# Side-chain substitutions in a minibinder for 5-formyltetrahydrofolate cyclo-ligase

The starting design is a helical minibinder of 63 residues, set against 5-formyltetrahydrofolate cyclo-ligase from Alphaproteobacteria. All structures and binding effects described here are computed, not measured.

Target sequence: MKSAARQLARERRDGTDSGLGLRAAERLRAEIGAPNGHPIAAYLPIGSEIDPLPALRGWPVCLPVVEGRGQPLRFRLWEEGAPLAPGPFGTRHPERGVWVQPRYLVVPLLAFDRRCMRLGYGGGFYDRTLAMLRALHPVRAIGFAFAVQEVPVVPVEDTDAPLDAVVTEHETFRRR

Starting binder sequence: MSKKRSAREREVIREIEDWLREKGFPEEAEEFLALVDRSPPGMSAEALLVLALKLVDRAERRR

Co-folded model of the target and the binder:
């Protein structure tokens, strides 16, 4: 059942016009506001994922590094164009760079609901990561998605770490 | 154990129905409710979501 929900969500995202990402990028930049030199955790889009990097130009960016199953993600500073190494699950990550603990994260997802719960890829990496980072300092975790990825309810068992907001090309949803 | 739907399950069903109507799928909302009415209690939120998404997907393909 869980894989069926993920499969349907992926198919809906795969059908989206990727040109919508630039409109969403303006909203994402506005929702982040003024990071004041704090690095922003982004991601390198895989498949049909919406690309967050155009929204973050001119700000310090860090990228996730998968260190193993059951582990939170770690983040390395990265400048666009700097060398990347292959990682698990088809990911790529910076070969070098300072390790950071981001206070702003742009979070990929398959689906989200109006409560800013997200349906992830099943590995639980962002759930563990947000739990860890939120224990260290305040965090702004912003989901970035196409509007078509909205669902009426995300199944609870996969969504222990809520997002603070979700940004699409149509609107911004904010968790109370 | 009672065979009645829990408050949690009924809340999820209502949220899905309301969402379908809000998004412009009123016929799919009616069909969703009919399918749920014919199903035994104890459907998970994921099963209910999958049912609704299949109906939406079908409706969008007809366009």
């Amino acid at each position: 059942m869980k894989s069926a929900a993920r499969q349907l969500a992926r198919e809906r995202r795969d059908g989206t016009d990727s040109g919508l990402g630039l409109r969403a990028a303006e909203r994402l930049r506005a929702e982040i506001g003024a990071p004041n030199g704090h690095p922003i955790a982004a991601y390198l889009p895989i498949g049909s994922e919406i690309d967050p990097l155009p929204a973050l130009r001119g700000w310090p960016v860090c990228l996730p590094v998968v260190e193993g199953r059951g582990q939170p993600l770690r983040f390395r500073l990265w400048e666009e164009g700097a060398p990347l190494a292959p990682g698990p699950f088809g990911t790529r990550h910076p070969e070098r760079g300072v390790w950071v603990q981001p206070r702003y994260l742009v979070v990929p997802l398959l689906a989200f609901d109006r409560r800013c719960m997200r349906l992830g890829y099943g590995g639980g990496f962002y759930d563990r990561t947000l739990a860890m980072l939120r224990a260290l300092h305040p965090v702004r975790a912003i989901g970035f998605a196409f509007a078509v990825q909205e669902v009426p309810v995300v199944p609870v068992e996969d969504t222990d770490a809520p997002l603070d907001a979700v940004v699409t090309e149509h609107e911004t949803f904010r968790r109370r | 154990m009672s065979k009645k739907r829990s408050a949690r399950e009924r809340e999820v069903i209502r949220e899905i129905e309301d969402w379908l109507r809000e998004k412009g799928f009123p016929e799919e909302a009616e069909e969703f409710l009919a399918l749920v009415d014919r199903s035994p209690p104890g459907m998970s939120a994921e099963a209910l979501l999958v049912l609704a998404l299949k109906l939406v997907d079908r409706a969008e393909r007809r366009r």

The binder's first helix lies along the target loop that runs from Glu150 to Pro155, and forms salt bridges with target Arg114, Arg115 and Glu150. Its third helix spans the same loop and the target's N-terminal helix, reaching as far as Arg12. Each variant is made from the best design so far, the incumbent, and compared with it.

## 1. Binder position 25

This variant has tyrosine in place of Phe25, a loop residue with no lasting target contact. Modelled in the complex, it seems no different as a binder. The tyrosine also stays clear of the target. Elsewhere, binder Leu53 gains contact with target Arg12 while binder Glu60 loses its salt bridge to it. The starting design remains the incumbent.

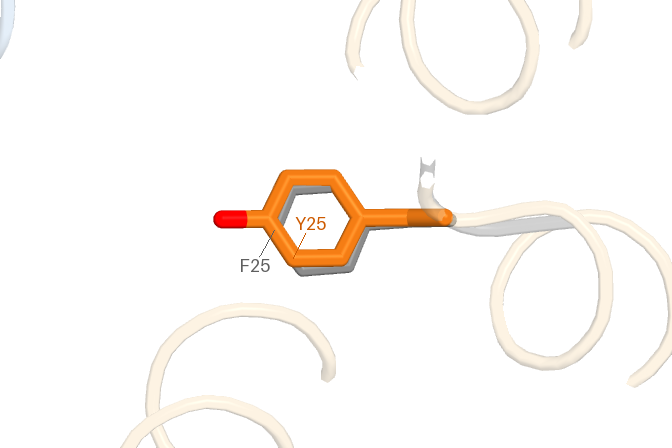
Tyrosine (orange) in place of Phe25 (gray), with no target residue (blue in these close-ups) near enough to draw. Throughout, dashed lines are the polar contacts of just the one model drawn; the description keeps to bonds found in a majority of the models.

## 2. Binder position 15

Threonine goes in place of Glu15, which forms a salt bridge from the first helix to target Arg115. Relative to the incumbent, the substitution is predicted to favor complex formation, and it is carried forward. Thr15 rests against target Pro152. A compact nonpolar contact may be worth more here than an ion pair that competes with water.

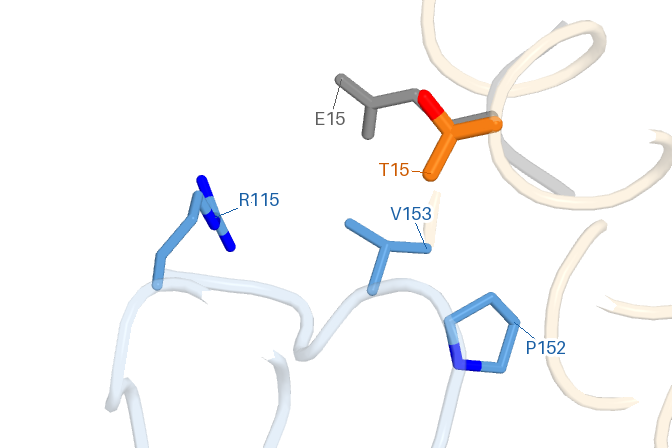
Threonine in place of Glu15, with target Arg115, Pro152 and Val153.

## 3. Binder position 54

Phenylalanine is put in place of Lys54, which lies against target Leu8 from the third helix. The prediction flags a possible large loss of affinity. The ring only grazes Leu8, and binder Glu46 loses a hydrogen bond to the backbone of target Ser3. Lysine's flexible carbon chain can probably settle against the leucine where a rigid ring cannot.

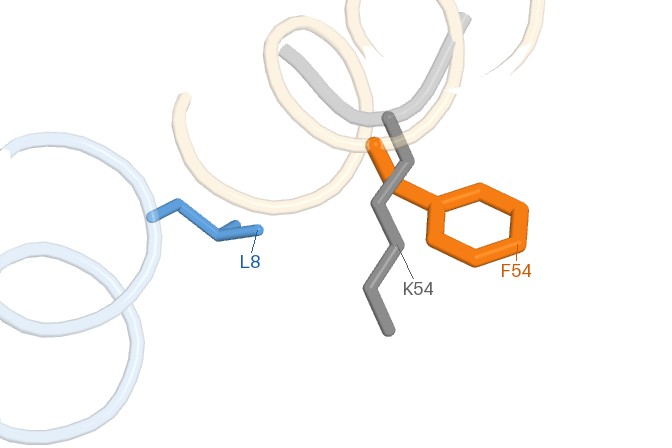
Phenylalanine in place of Lys54, with target Leu8.

## 4. Binder position 16

This variant has phenylalanine in place of Ile16, which sits against target Pro152 and Val153. Next to the incumbent, it is predicted to bind worse. The ring keeps both partners, and binder Thr15 now reaches Val153. However, binder Trp19 and Glu46 lose hydrogen bonds to target Glu150 and Ser3 respectively, and binder Leu49 leaves Pro152. The extra bulk seems to unsettle neighboring contacts.

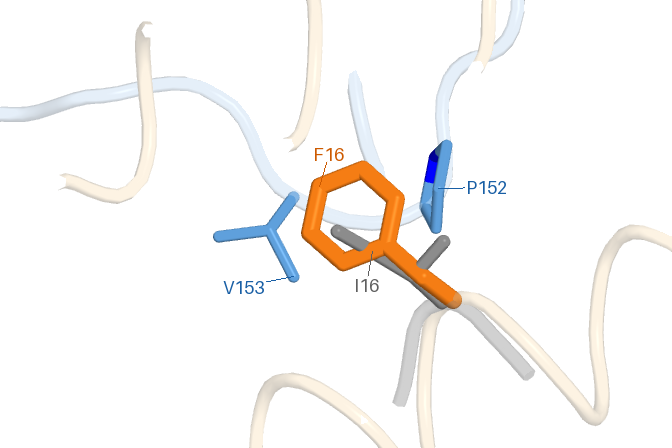
Phenylalanine in place of Ile16, with target Pro152 and Val153.

## 5. Binder positions 2 and 57

Asparagine goes in place of both Ser2, a loop residue away from the interface, and Asp57, which brushes target Arg12 from the third helix. The modelled variant is seemingly a stronger binder and becomes the incumbent.

Asn2 makes no lasting contact. Asn57 leans on target Arg12 and hydrogen bonds to it, to Glu11 and to the backbone of Leu8, although binder Glu46 loses its bond to target Ser3. An amide can both donate and accept hydrogen bonds, and carries no charge to repel Glu11. That is a plausible explanation, but the two substitutions are not tested separately.

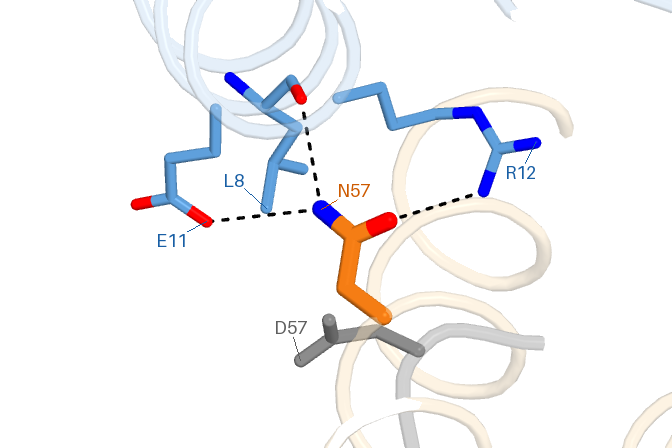
Asparagine in place of Asp57, with target Leu8, Glu11 and Arg12.

## 6. Binder position 52

Methionine is put in place of Ala52, a third-helix residue with no persistent target contact. Relative to the incumbent, this is predicted to favor the complex, and the methionine is kept. It reaches target Pro152, while binder Leu49 withdraws from that proline and binder Leu53 from target Val151. The long, pliable side chain probably fills space that alanine leaves empty.

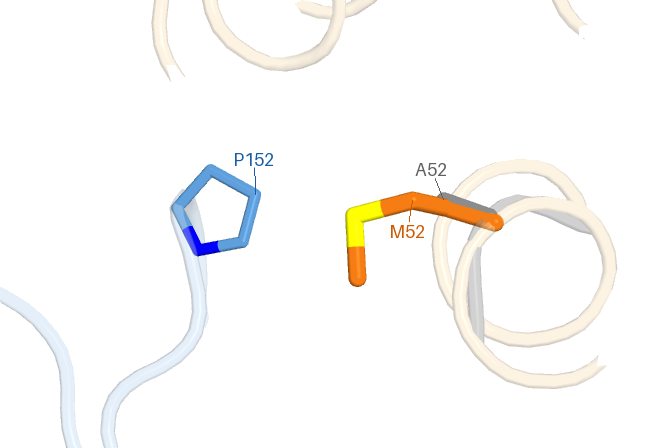
Methionine in place of Ala52, with target Pro152.

## 7. Binder positions 49 and 52

This variant has tryptophan in place of Leu49, which touches target Val151 and Pro155, and alanine in place of Met52, which touches Pro152. The computation points to a possible large drop in affinity.

Trp49 meets target Ala5, Leu119, Val151, Pro152 and Val153, and hydrogen bonds to the Val153 backbone. Yet Ala52 touches nothing, and binder Thr15, Val50 and Lys54 lose target Pro152, Ala4 and Leu8 respectively, though binder Leu53 gains Arg12. The indole may wedge the surfaces apart, adding to the cost of giving up methionine. A well-connected residue does not guarantee a better interface.

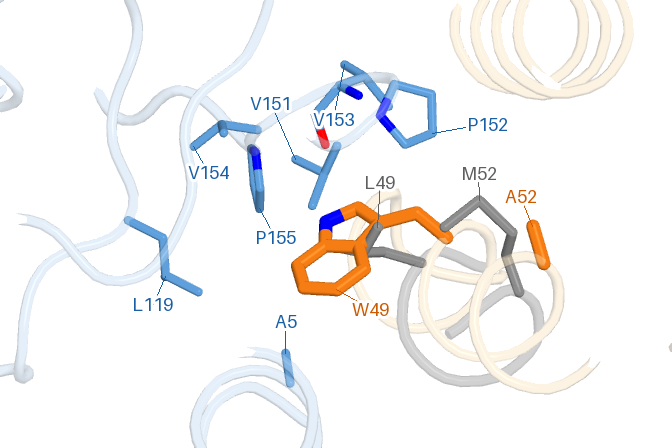
Tryptophan in place of Leu49 and alanine in place of Met52, with target Ala5, Leu119 and Val151 through Pro155.

## 8. Binder position 19

Tyrosine goes in place of Trp19, which hydrogen bonds to target Glu150 and covers Val151 and Pro152 from the first helix. Next to the incumbent, the variant is predicted to bind far worse. Tyr19 touches the same residues, but its hydrogen bond goes to the Glu150 backbone, and binder Ala45 loses target Pro155. The site appears to depend on the indole's particular shape and donor position.

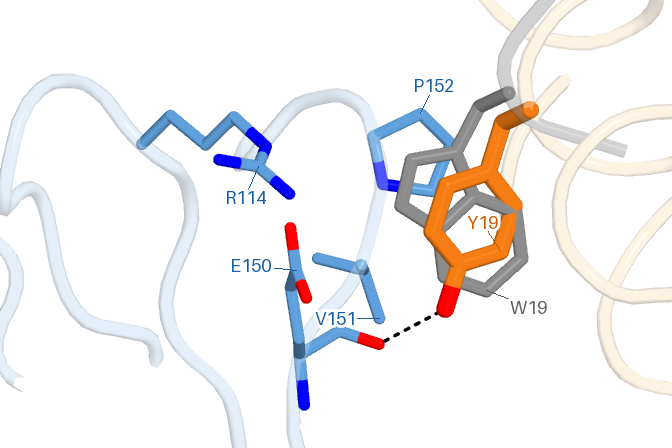
Tyrosine in place of Trp19, with target Arg114, Glu150, Val151 and Pro152.

## 9. Binder positions 52 and 57

Leucine is put in place of Met52, which contacts target Pro152, and aspartate in place of Asn57, which hydrogen bonds to target Arg12 and the Leu8 backbone. In the modelled complex, the variant is seemingly a weaker binder. Leu52 still meets Pro152, whereas Asp57 holds no lasting contact. Losing the amide's bonds is the likelier cause, though leucine may contribute.

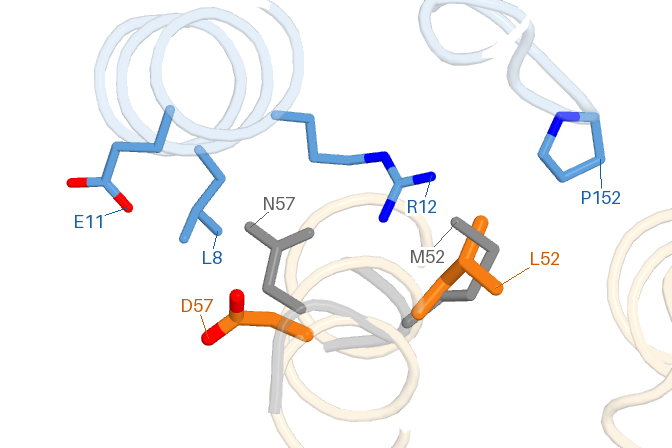
Leucine in place of Met52 and aspartate in place of Asn57, with target Leu8, Glu11, Arg12 and Pro152.

## 10. Binder position 62

This variant has alanine in place of Arg62, which ends the third helix without engaging the target. The substitution is predicted to leave complex formation essentially unaffected. Alanine makes no contact either, and the incumbent stands.

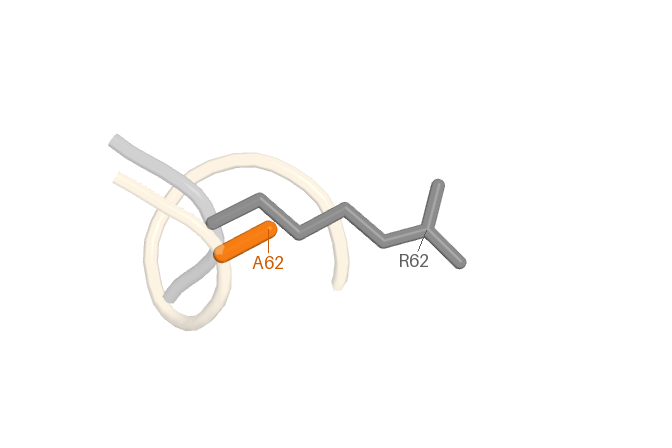
Alanine in place of Arg62, with no target residue near enough to draw.

## 11. Binder position 35

Threonine goes in place of Leu35, a second-helix residue with no regular target partner. The prediction suggests that affinity may be unchanged. Thr35 likewise stays off the interface, which probably explains the tolerance. It is not adopted.

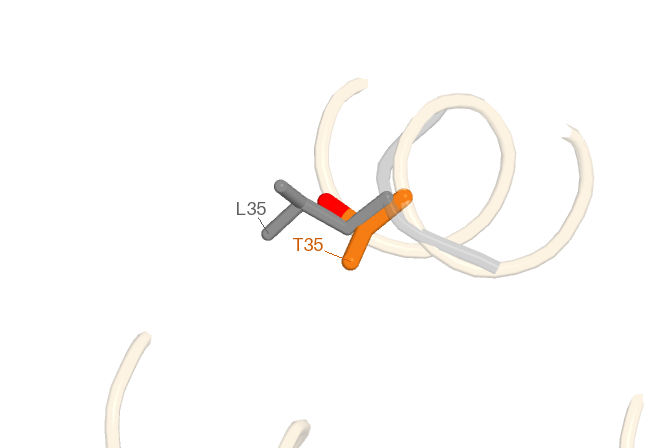
Threonine in place of Leu35, with no target residue within drawing range.

## 12. Binder position 50

Asparagine is put in place of Val50, which nestles against target Ala4, Ala5 and Leu8 from the third helix. Next to the incumbent, the variant is expected to bind worse. Asn50 touches Ala5 and hydrogen bonds to its backbone, but abandons Ala4 and Leu8. On this nonpolar patch, the new bond apparently cannot repay the lost packing.

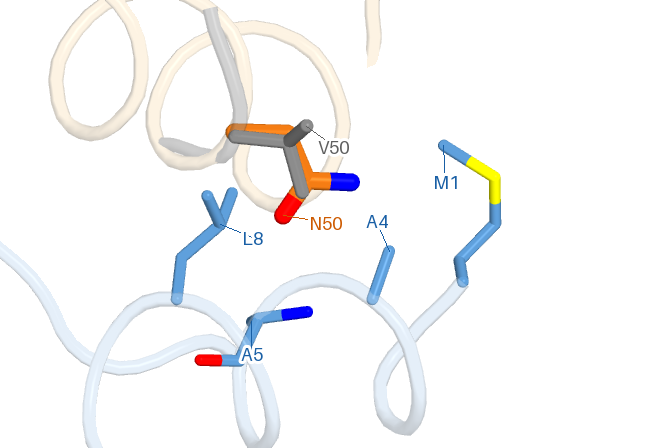
Asparagine in place of Val50, with target Met1, Ala4, Ala5 and Leu8.

## 13. Binder position 8

This variant has glutamate in place of Arg8, a first-helix residue without lasting target contacts. Modelled with the target, it seems neither stronger nor weaker as a binder. The glutamate finds no partner, so the charge reversal probably lies too far away to matter. Arginine stays.

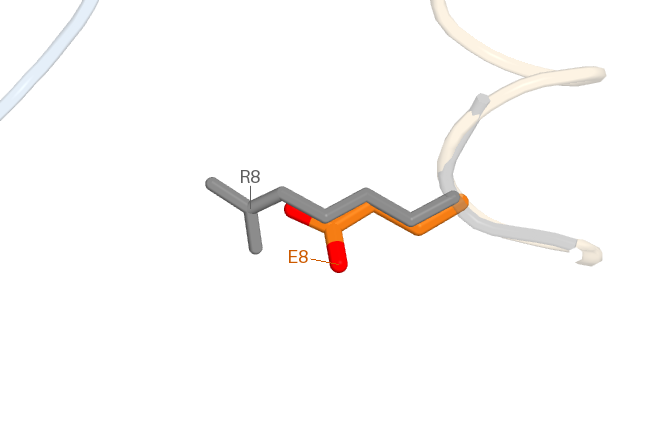
Glutamate in place of binder Arg8, with no target residue near enough to draw.

## 14. Binder position 57

Phenylalanine goes in place of Asn57, the hydrogen-bonding partner of target Arg12 and the Leu8 backbone. Relative to the incumbent, this is predicted to disfavor complex formation. The ring lies against target Glu11 and Arg12 but forms no hydrogen bonds. Together with the aspartate variants, this suggests that the site prefers a neutral polar group.

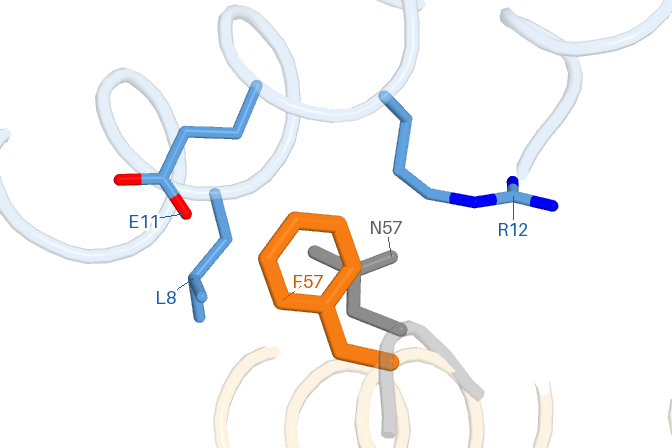
Phenylalanine in place of Asn57, with target Leu8, Glu11 and Arg12.

## 15. Binder position 60

Aspartate is put in place of Glu60, which forms a salt bridge from the third helix to target Arg12. The computed result indicates possibly no effect on affinity. The shorter acid keeps the bridge, perhaps because arginine is flexible enough to meet it. The incumbent is retained.

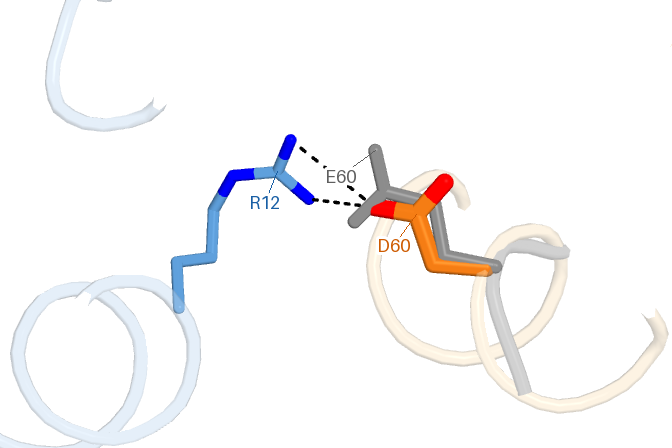
Aspartate in place of Glu60, with target Arg12.

## 16. Binder positions 25 and 60

This variant combines tyrosine in place of Phe25, which has no target partner, with aspartate in place of Glu60, which pairs with target Arg12. It is predicted to bind about as well as the incumbent. Asp60 preserves the salt bridge and Tyr25 only skims Arg12. The pair is as neutral as each substitution alone, and neither is kept.

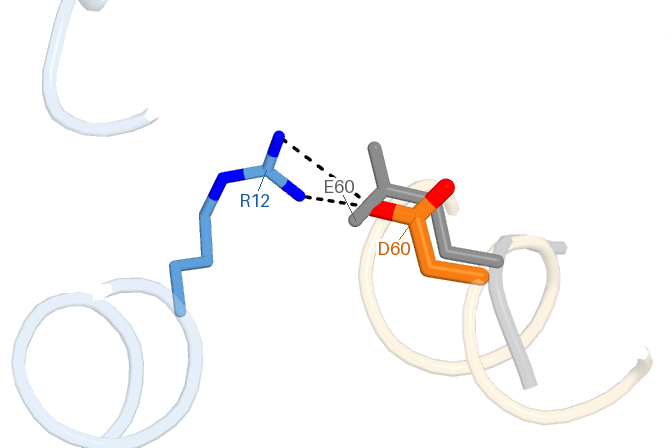
Aspartate in place of Glu60 in the double variant, with target Arg12.

## 17. Binder positions 19 and 45

Isoleucine goes in place of Trp19, which engages target Glu150, Val151 and Pro152, and tyrosine in place of Ala45, which touches target Pro155 from the third helix. As modelled, the variant is seemingly a much weaker binder. It has no reliable bound arrangement from which to read contacts. Losing the indole is a plausible cause, given the earlier result at position 19, but Tyr45 could also crowd Pro155.

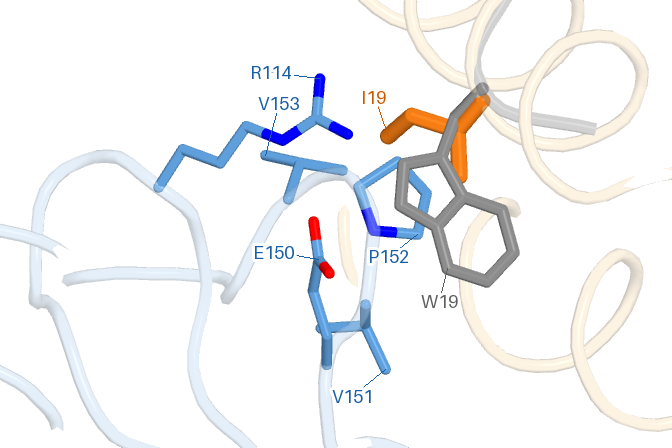
Isoleucine in place of Trp19, superimposed on the incumbent's pose, with target Arg114 and Glu150 through Val153.

## 18. Binder position 23

Valine is put in place of Lys23, a first-helix residue that forms a salt bridge with target Glu150 while lying near the similarly charged Arg114. The substitution is predicted to disfavor complex formation strongly, and the binder can no longer be placed with confidence. The salt bridge may outweigh the nearby repulsion, and valine's poor helix propensity could add to the loss.

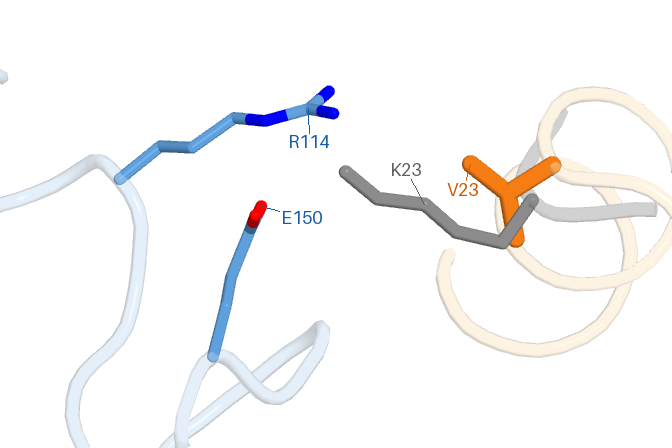
Valine in place of Lys23, superimposed on the incumbent's pose, with target Arg114 and Glu150.

## 19. Binder position 61

This variant has tryptophan in place of Arg61, which lightly touches target Glu11 near the end of the third helix. The prediction flags a possible loss of affinity. Trp61 makes no lasting contact. A weak attraction to Glu11 may be lost, but the contacts do not clearly explain the result.

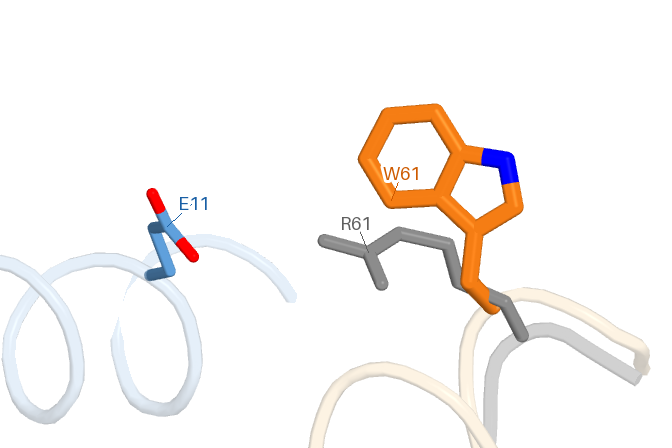
Tryptophan in place of Arg61, with target Glu11.

## The resulting design

The best design is variant 6, which carries Asn2, Thr15, Met52 and Asn57. It is predicted to bind far better than the starting design, and its interface is modelled with confidence.

Final binder sequence: MNKKRSAREREVIRTIEDWLREKGFPEEAEEFLALVDRSPPGMSAEALLVLMLKLVNRAERRR

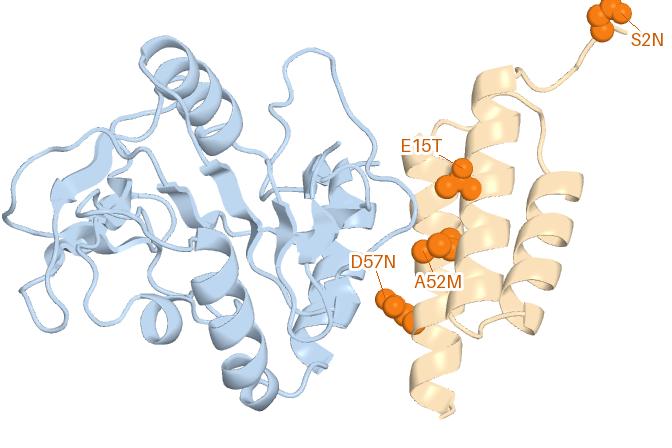
The final complex, with the target pale blue, the binder pale orange and the side chains that differ from the start as orange spheres.

## What the target wants from a binder

Along the target loop, the predictions favor tryptophan at binder position 19 and lysine at 23, both engaging Glu150. Target Pro152 is best served by threonine at 15, isoleucine at 16 and methionine at 52. Binder Leu49 and Ala45 cover target Pro155, and binder Glu22 pairs with target Arg114, although none of these three is varied alone.

Along the target's N-terminal helix, the predictions favor nonpolar packing around Leu8, supplied by binder Val50, Leu53 and the carbon chain of Lys54, while binder Glu46 covers the target's first residues. Near target Arg12, they favor a neutral amide at binder position 57 and accept either acid at 60.

They argue against aromatic rings at binder positions 16, 54, 57 and 61, and probably 49, against an amide at 50, and against replacing Trp19 or Lys23. The substitutions tried at binder positions 8, 25, 35 and 62, which have little or no target contact, make no appreciable predicted difference.